Side-chain replacements in a nanobody against a sulfur carrier protein

The target is the molybdopterin synthase sulfur carrier subunit from the Asgard group.

Target sequence: MTIKIEFRGPLESHGIQTTYHVDVQTRRRVRDVLDGLLQQNGGLEEIFSNLRTIEQNTMILLNEKDVTLFDGLDTKIEDGDNLLVLPLVHGG

Starting nanobody, numbered sequentially rather than by an antibody scheme: QVQLQESGGGLVQPGGSLRLSCAASGSSFSKYAMGWYRQPPGKQREWVATIIPNGDTFYADSVKGRFAISRDNAKNTVYLQMNDLKPEDTAVYYCNARVGRTESWGQGTQVTVSS

Computed backbone of the complex, before any changes:
């Protein structure tokens, strides 16, 4: 299962990769994908820290749908999904 | 927490324009990320546009190039300029405000695009 994850906002100004293509296990949740990406990418972890900080400071869209209108970080992902992470604040 | 009140909805012909307003009451408006969502008839609420405190804007692909979100911190107001309206833009439009884990919604304003 392959998904695309795009971060907008501060990463580009910090020289950090903004788009990721991730191969994940079937029936994974948004939280699992984001947590795995943070664990594997120190640049992302330095900007966002952890899932709680992402949840507080960003808007997460699965195929242009706001996950807060569904199951939040527990929303299930499927093959070919696009995850967009938008800043709600500017870190500086 | 803020309280939000939308206005400016109405009936408009295809190709027409409307400007929605959302007045916020409460403190710290300038710290909120402001957004517009819409709920078409019989469908779930969907994201339309967001403007964050530094003025950066983000749009759903279906409205990019036609809609423009803006804010006026002196008036505690966020706007949605909607141009080249299409029948599929018919929905109840909701204003949303977020800071940290705090989220507030307005009650909605109806936009109907019909000949």
């Amino acid at each position: 299962m392959t998904i695309k994850i795009e971060f907008r906002g501060p990463l580009e100004s910090h020289g950090i990769q903004t788009t990721y293509h991730v191969d994940v296990q079937t029936r994974r949740r948004v939280r699992d994908v984001l947590d795995g990406l943070l664990q594997q990418n120190g640049g992302l972890e330095e900007i966002f820290s952890n899932l709680r900080t992402i949840e507080q400071n960003t808007m997460i869209l699965l195929n242009e749908k706001d996950v807060t209108l569904f199951d939040g970080l527990d929303t299930k992902i499927e093959d070919g999904d696009n995850l967009l992470v938008l800043p709600l604040v500017h870190g500086g | 927490q803020v309280q939000l009140q939308e206005s400016g909805g109405g009936l408009v012909q295809p190709g027409g324009s409307l400007r929605l307003s959302c007045a916020a009451s409460g403190s710290s408006f300038s710290k909120y990320a402001m957004g517009w969502y819409r709920q078409p008839p019989g469908k779930q609420r969907e994201w339309v546009a967001t403007i964050i405190p530094n003025g950066d804007t983000f749009y759903a692909d279906s409205v990019k190039g036609r809609f423009a979100i803006s804010r006026d911190n002196a008036k505690n107001t966020v706007y949605l300029q909607m141009n080249d309206l299409k029948p599929e833009d018919t929905a109840v439009y909701y204003c949303n405000a977020r800071v940290g884990r705090t989220e507030s919604w307005g009650q909605g304003t109806q936009v109907t695009v019909s000949s």

All structures and binding outcomes here are predictions from a modeled interface, not measurements.

The first step makes T50M/R98Y in the starting design, the initial baseline. Binder T50, in CDR2, grazes target M59, while R98, in CDR3, forms a salt bridge with target D66, hydrogen-bonds to T68 and rests against L88. T50M/R98Y appears detrimental to predicted binding. The variant has no reliable pose, but a likely cause is that neutral tyrosine cannot reproduce arginine's charge pairing.

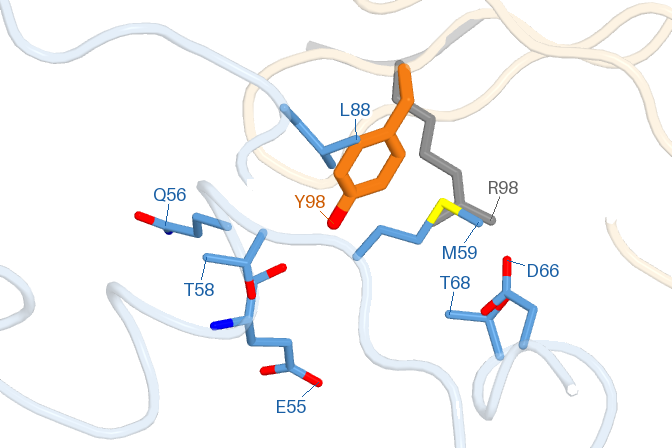
R98Y is overlaid on the earlier pose near target D66, T68 and L88, with the old side chain gray, the new one orange and target residues blue. Here and below, any dashes link polar atoms that lie close in one sampled model; the description keeps to bonds found in a majority of the models.

F58M/R101N replaces a CDR2 ring lying against target L86 and P87, and a CDR3 arginine touching target Q56. Introducing the pair lowers the predicted affinity. The model cannot place this binder with confidence, so no new contacts explain the loss, and either replacement could be responsible.

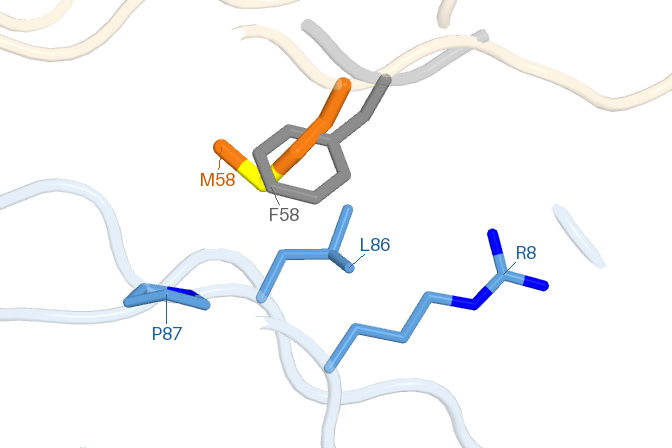
F58M is shown beside target R8, L86 and P87.

In T57L/G100K, the CDR2 threonine has no steady partner and the CDR3 glycine only brushes target Q56. For this variant, modeled association is disfavored relative to the baseline. Its pose is uncertain. With so little contact to lose, the cost may come from added bulk or altered loop shape.

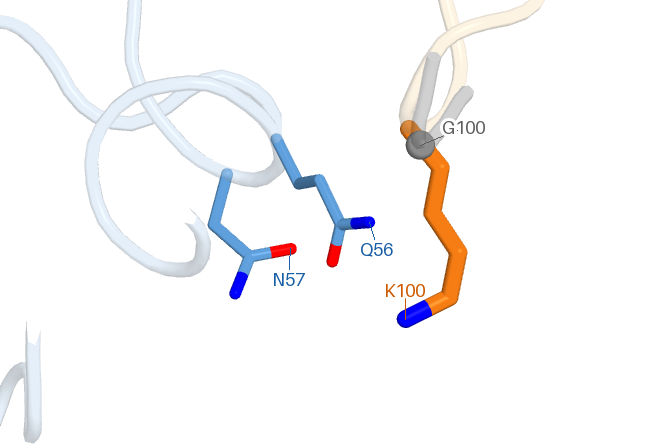
G100K is shown beside target Q56 and N57.

I52L/P53L changes two CDR2 neighbors: I52 sits against target P87 and L88, and P53 lightly touches target L88 and V89. The pair appears inconsequential for predicted binding, and the starting design remains the baseline. L52 keeps only target P87, while L53 reaches target H90. Elsewhere, binder G100 gains a backbone hydrogen bond with target Q56, W47 trades target L86 for E64, and F58 loses target P87. Gains and losses plausibly cancel.

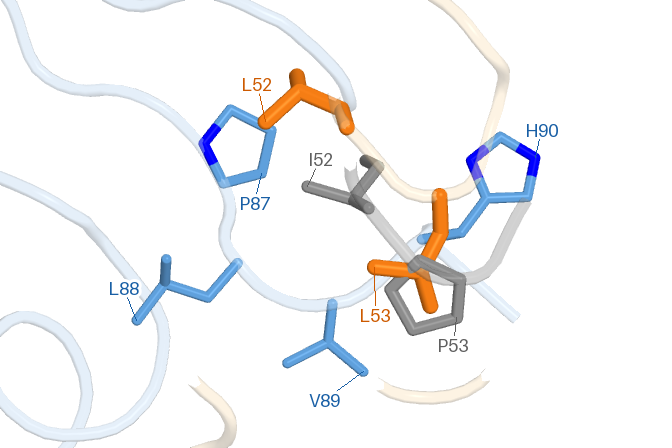
I52L/P53L is shown with target P87, L88, V89 and H90.

P53D/F58S replaces the same proline, along with the phenylalanine covering target L86 and P87. Introducing it raises the predicted affinity, and the variant becomes the baseline. D53 hydrogen-bonds to the backbone of target H90, while the small S58 only skims target R8 and L86. The new bond may outweigh the lost packing, although neither replacement is tested alone.

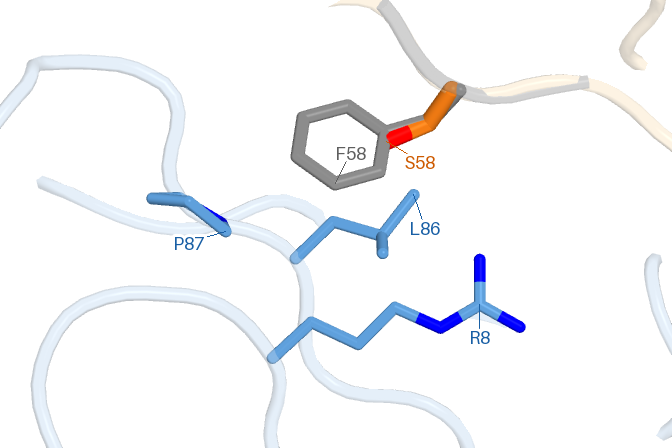
F58S is shown beside target R8, L86 and P87.

The next step, D53Y/S58E, exchanges the aspartate bonded to target H90 and the serine near target R8 and L86. Modeled association is favored over the baseline, and both replacements are carried forward. Y53 spreads across target L88, V89 and H90, and E58 forms a salt bridge with target R8 while leaning on L86. A broad ring probably suits this largely nonpolar loop, and glutamate has the reach and charge to engage the arginine. Smaller shifts accompany these, including a hydrogen bond from framework Q44 to the backbone of target L69 and closer packing of binder T50 on target M59.

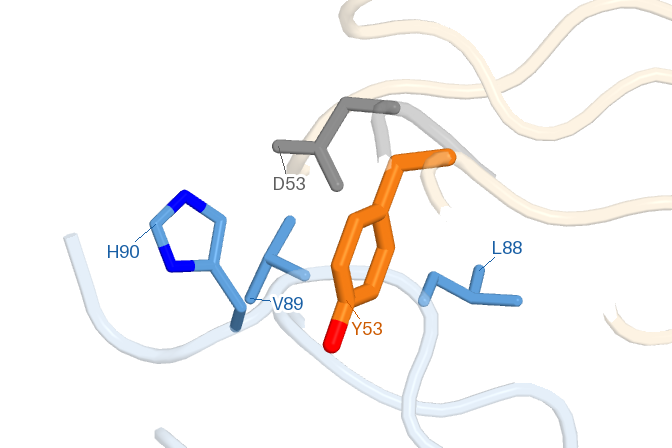
D53Y is shown with target L88, V89 and H90.

K31M/I52L alters a CDR1 lysine that grazes target L88 and the isoleucine now seated against target L86 and L88. It appears strongly detrimental to predicted binding, and no dependable pose emerges. I52L is tolerated alongside P53L in the starting design, so either K31M is costly or leucine fits less well in the remodeled CDR2.

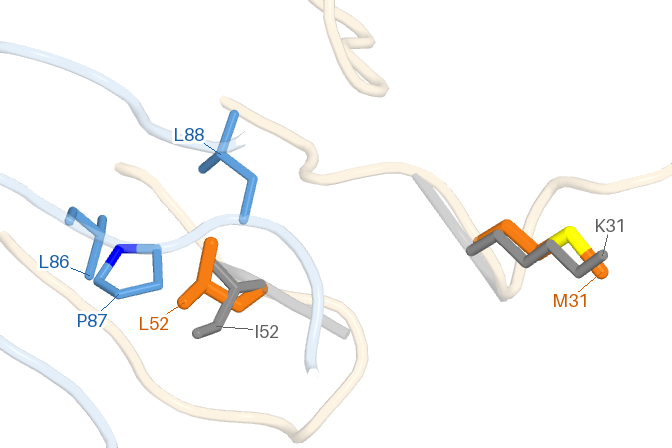
K31M/I52L is overlaid on the earlier pose near target L86, P87 and L88.

I52T/Y59H again replaces that isoleucine, together with a CDR2 tyrosine in marginal contact with target E64. Introducing the pair lowers the expected affinity. T52 retains target L86 but loses L88, and H59 stays marginal. Threonine is branched like isoleucine but smaller and polar, so it probably covers the two leucines less well.

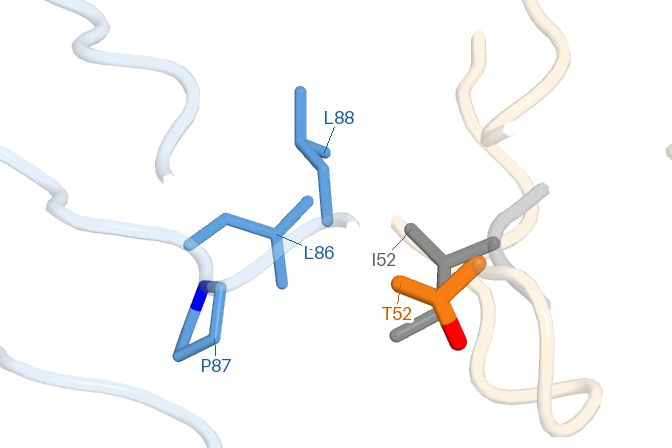
I52T is shown beside target L86, P87 and L88.

R98D/R101N removes two CDR3 arginines. In this baseline R98 lies against target L88, and R101 touches target Q56 close to the like charge of target R52. Modeled association is strongly disfavored relative to the baseline, and the pose is unresolved. An aspartate at 98 would give up packing and might repel target D66, though R101N, present in an earlier loss too, may contribute.

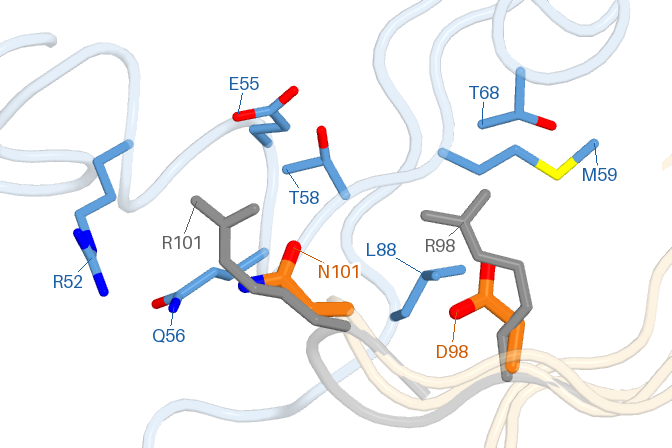
R98D/R101N is overlaid on the earlier pose near target R52, Q56, T68 and L88.

E58W/G100H replaces the glutamate paired with target R8 and the glycine beside target Q56. It appears detrimental to predicted binding. W58 lies against target R8, L86 and P87, and H100 hydrogen-bonds to target N57 and touches V89. These additions apparently fail to repay the lost salt bridge and the shift of binder I52 from target L86 to P87. More contact need not mean a better fit.

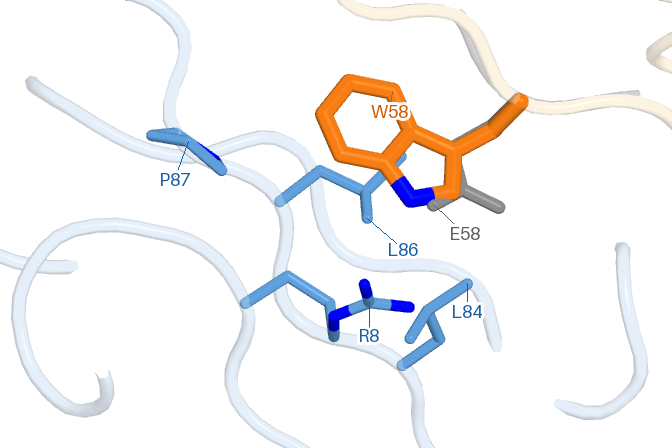
E58W is shown with target R8, L84, L86 and P87.

G100L/E103S changes the same glycine and a CDR3 glutamate lying near the like charge of target D66. Introducing the pair leaves the predicted affinity about the same, and it is not adopted. L100 only brushes target Q56 and N57, and S103 has no steady partner. Any relief of repulsion may be offset by loss of the bond between binder Q44 and target L69.

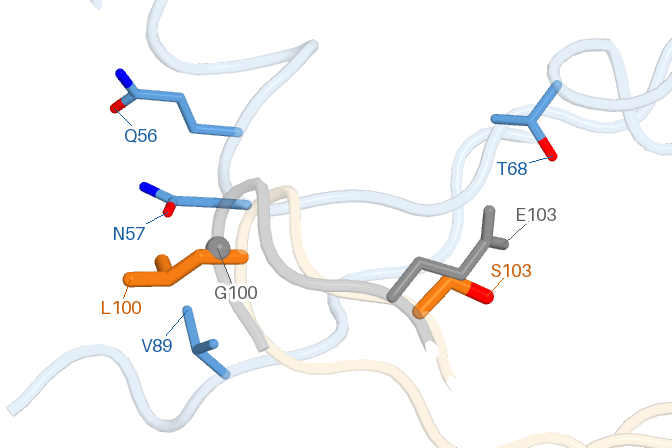
G100L/E103S is shown with target Q56, N57, T68 and V89.

A33G/G100V removes a CDR1 methyl group resting on target L88 and enlarges the glycine near target Q56. Modeled association is on par with the baseline, which is retained. G33 still grazes target L88, V100 skims target Q56, N57 and V89, and binder Q44 loses its contacts with target L69 and F70. The contacts exchanged here seem to matter little on balance.

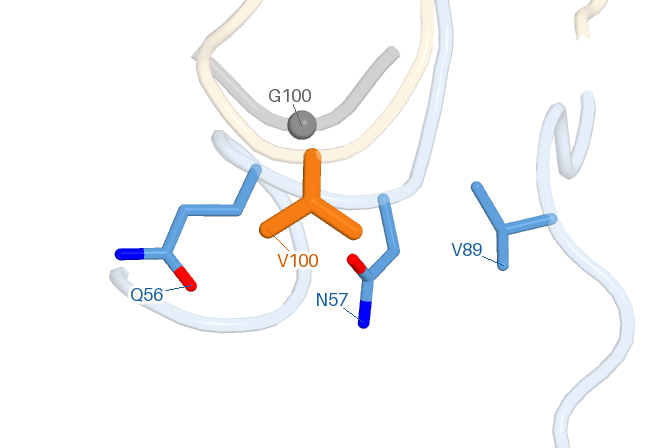
G100V is shown beside target Q56, N57 and V89.

Y53D/G100A replaces the ring spanning target L88, V89 and H90, and adds a methyl group to the glycine by target Q56. It appears detrimental to predicted binding. D53 touches target V89 and bonds to the H90 backbone, and A100 makes a backbone hydrogen bond with target Q56. However, position 53 loses target L88 and binder I52 loses target L86, suggesting that this nonpolar packing is worth more than the new bonds.

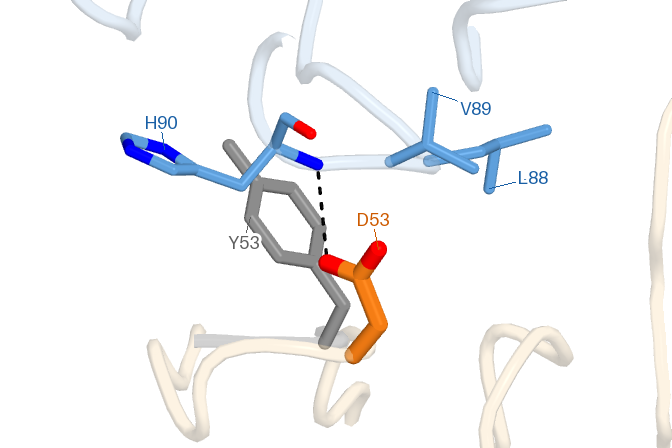
Y53D is shown with target L88, V89 and H90.

Y53H/Y59T exchanges two CDR2 tyrosines, the first on the target's L88 to H90 loop and the second just reaching target E64. Modeled association is disfavored relative to the baseline. H53 keeps target V89 and H90 and bonds to the latter's backbone, while T59 makes no steady contact. Again position 53 leaves target L88 and I52 leaves target L86, so the smaller, more polar ring seems an incomplete substitute.

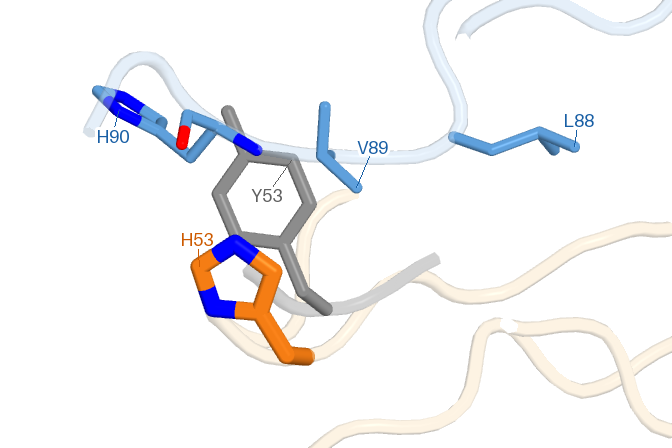
Y53H is shown with target L88, V89 and H90.

I52F/Y59K changes the isoleucine on target L86 and L88 and the tyrosine near target E64. Introducing the pair lowers the predicted affinity. F52 contacts target L86, P87 and L88, and K59 has no steady partner. Binder A33 loses target L88, and Q44 loses target L69 and F70, although R45 picks up L69. The bulkier ring may nudge the binder out of its fit.

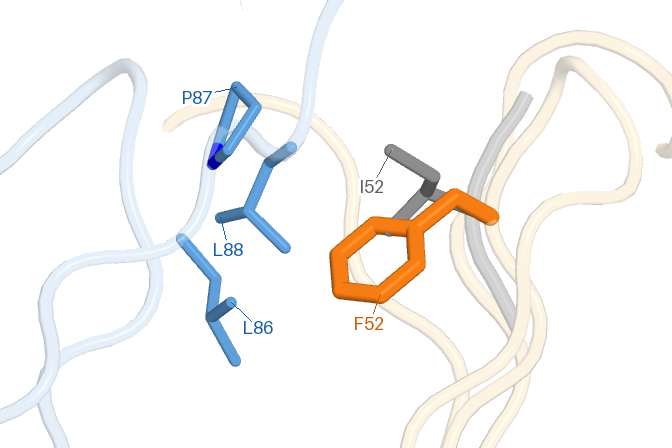
I52F is shown beside target L86, P87 and L88.

D56H/R101G replaces a CDR2 aspartate with no steady contact and the arginine that touches target Q56 near target R52. Modeled association is favored over the baseline, and this variant takes its place. H56 settles against target G9, and G101 forms a backbone-to-backbone hydrogen bond with target Q56, while binder Q44 loses its contacts. Glycine plausibly removes charge repulsion and lets the main chain approach, and histidine adds a contact at the target's R8 to P10 loop. Their contributions cannot be separated.

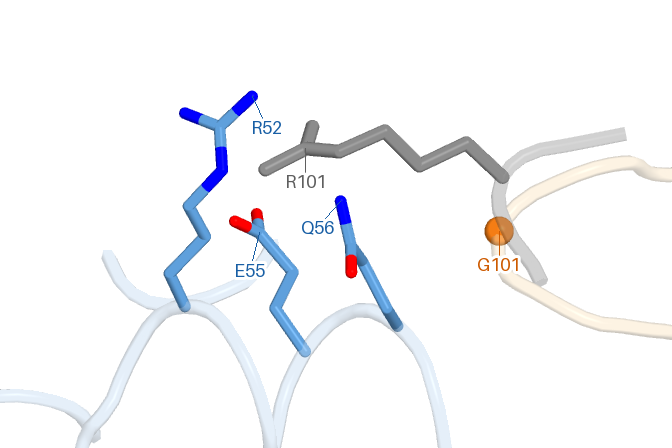
R101G is shown with target R52, E55 and Q56.

I52W/Y53R acts on the isoleucine, now touching target P10, L86 and L88, and the tyrosine across target L88, V89 and H90. It appears strongly detrimental to predicted binding. No reliable pose is available to show why, but tryptophan may be too large for this site, and arginine puts a charge against mostly nonpolar residues.

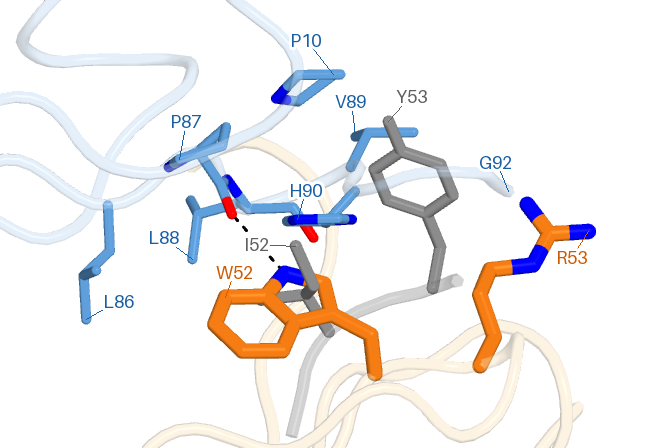
I52W/Y53R is shown with target P10, L86, L88, V89 and H90.

N54L/H56M changes a CDR2 asparagine that grazes target P10 and the histidine on target G9. Introducing the pair lowers the expected affinity. L54 finds no steady partner, M56 only brushes target G9, and binder I52 slips from target L86 to P87. A flat ring may lie against glycine better than a flexible chain does.

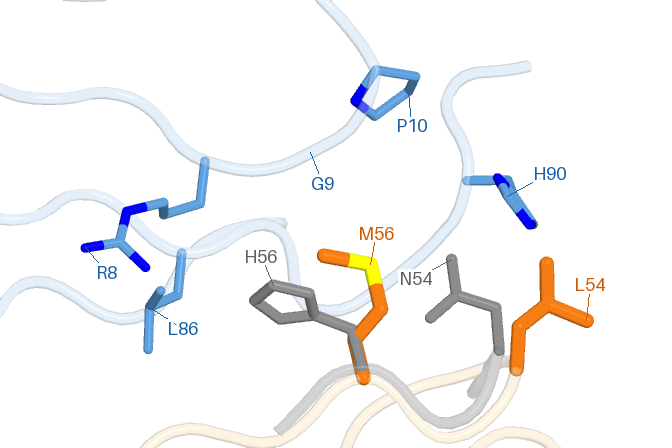
N54L/H56M is shown with target R8, G9, P10, L86 and H90.

I52N/Y53Q puts amides in place of the two residues that together cover target P10, L86 and L88 to H90. Modeled association is strongly disfavored relative to the baseline. N52 keeps only target L88, Q53 keeps only target V89, and binder H56 loses target G9. Polar amides are probably poor partners for this hydrophobic surface.

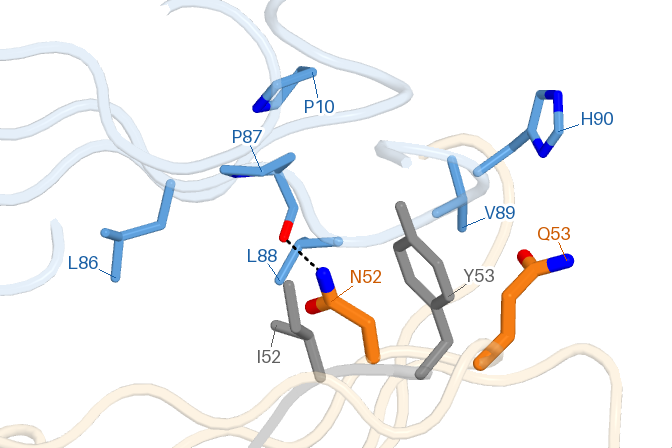
I52N/Y53Q is shown with target P10, L86, L88, V89 and H90.

The best design overall carries P53Y/D56H/F58E/R101G. It is predicted to bind far better than the starting nanobody, and its interface is modeled with confidence.

Final sequence: QVQLQESGGGLVQPGGSLRLSCAASGSSFSKYAMGWYRQPPGKQREWVATIIYNGHTEYADSVKGRFAISRDNAKNTVYLQMNDLKPEDTAVYYCNARVGGTESWGQGTQVTVSS

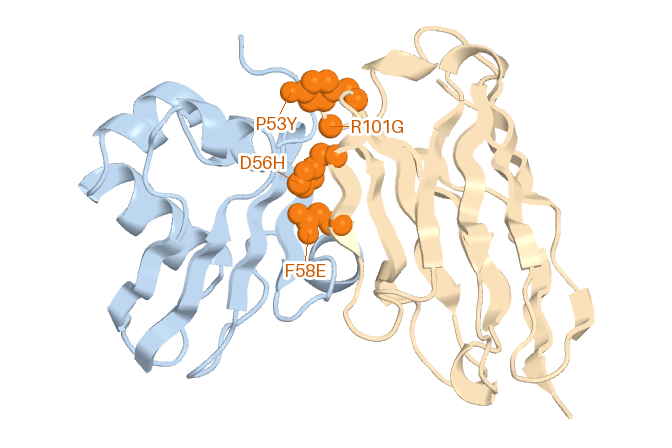
The whole final complex is shown with the target pale blue, the binder pale orange and the side chains that differ from the start as orange spheres.

Against this target, the predictions favor a CDR2 that covers the largely nonpolar stretch from target L86 to H90. At binder position 52 they favor isoleucine, a medium-sized branched hydrophobe, and at 53 a tyrosine broad enough to span target L88, V89 and H90. Around that center they favor glutamate at 58 to pair with target R8, histidine at 56 against target G9, and glycine at 101 for a backbone bond with target Q56. Binder R98 is best retained for its contacts with target D66, T68 and L88. Framework Y37, W47 and W105, never varied, supply aromatic packing on target M59, L61 and L69, with Y37 also bonding to target D66.

The predictions disfavor variants with polar or aromatic residues at binder position 52, with charged or more polar substitutes for Y53, or lacking the charge pairs made by E58 and R98. A positive charge near target R52 also seems worth avoiding, and no variant with a larger residue at 100 shows a gain. Because every step changes two residues, these preferences are inferences from paired replacements.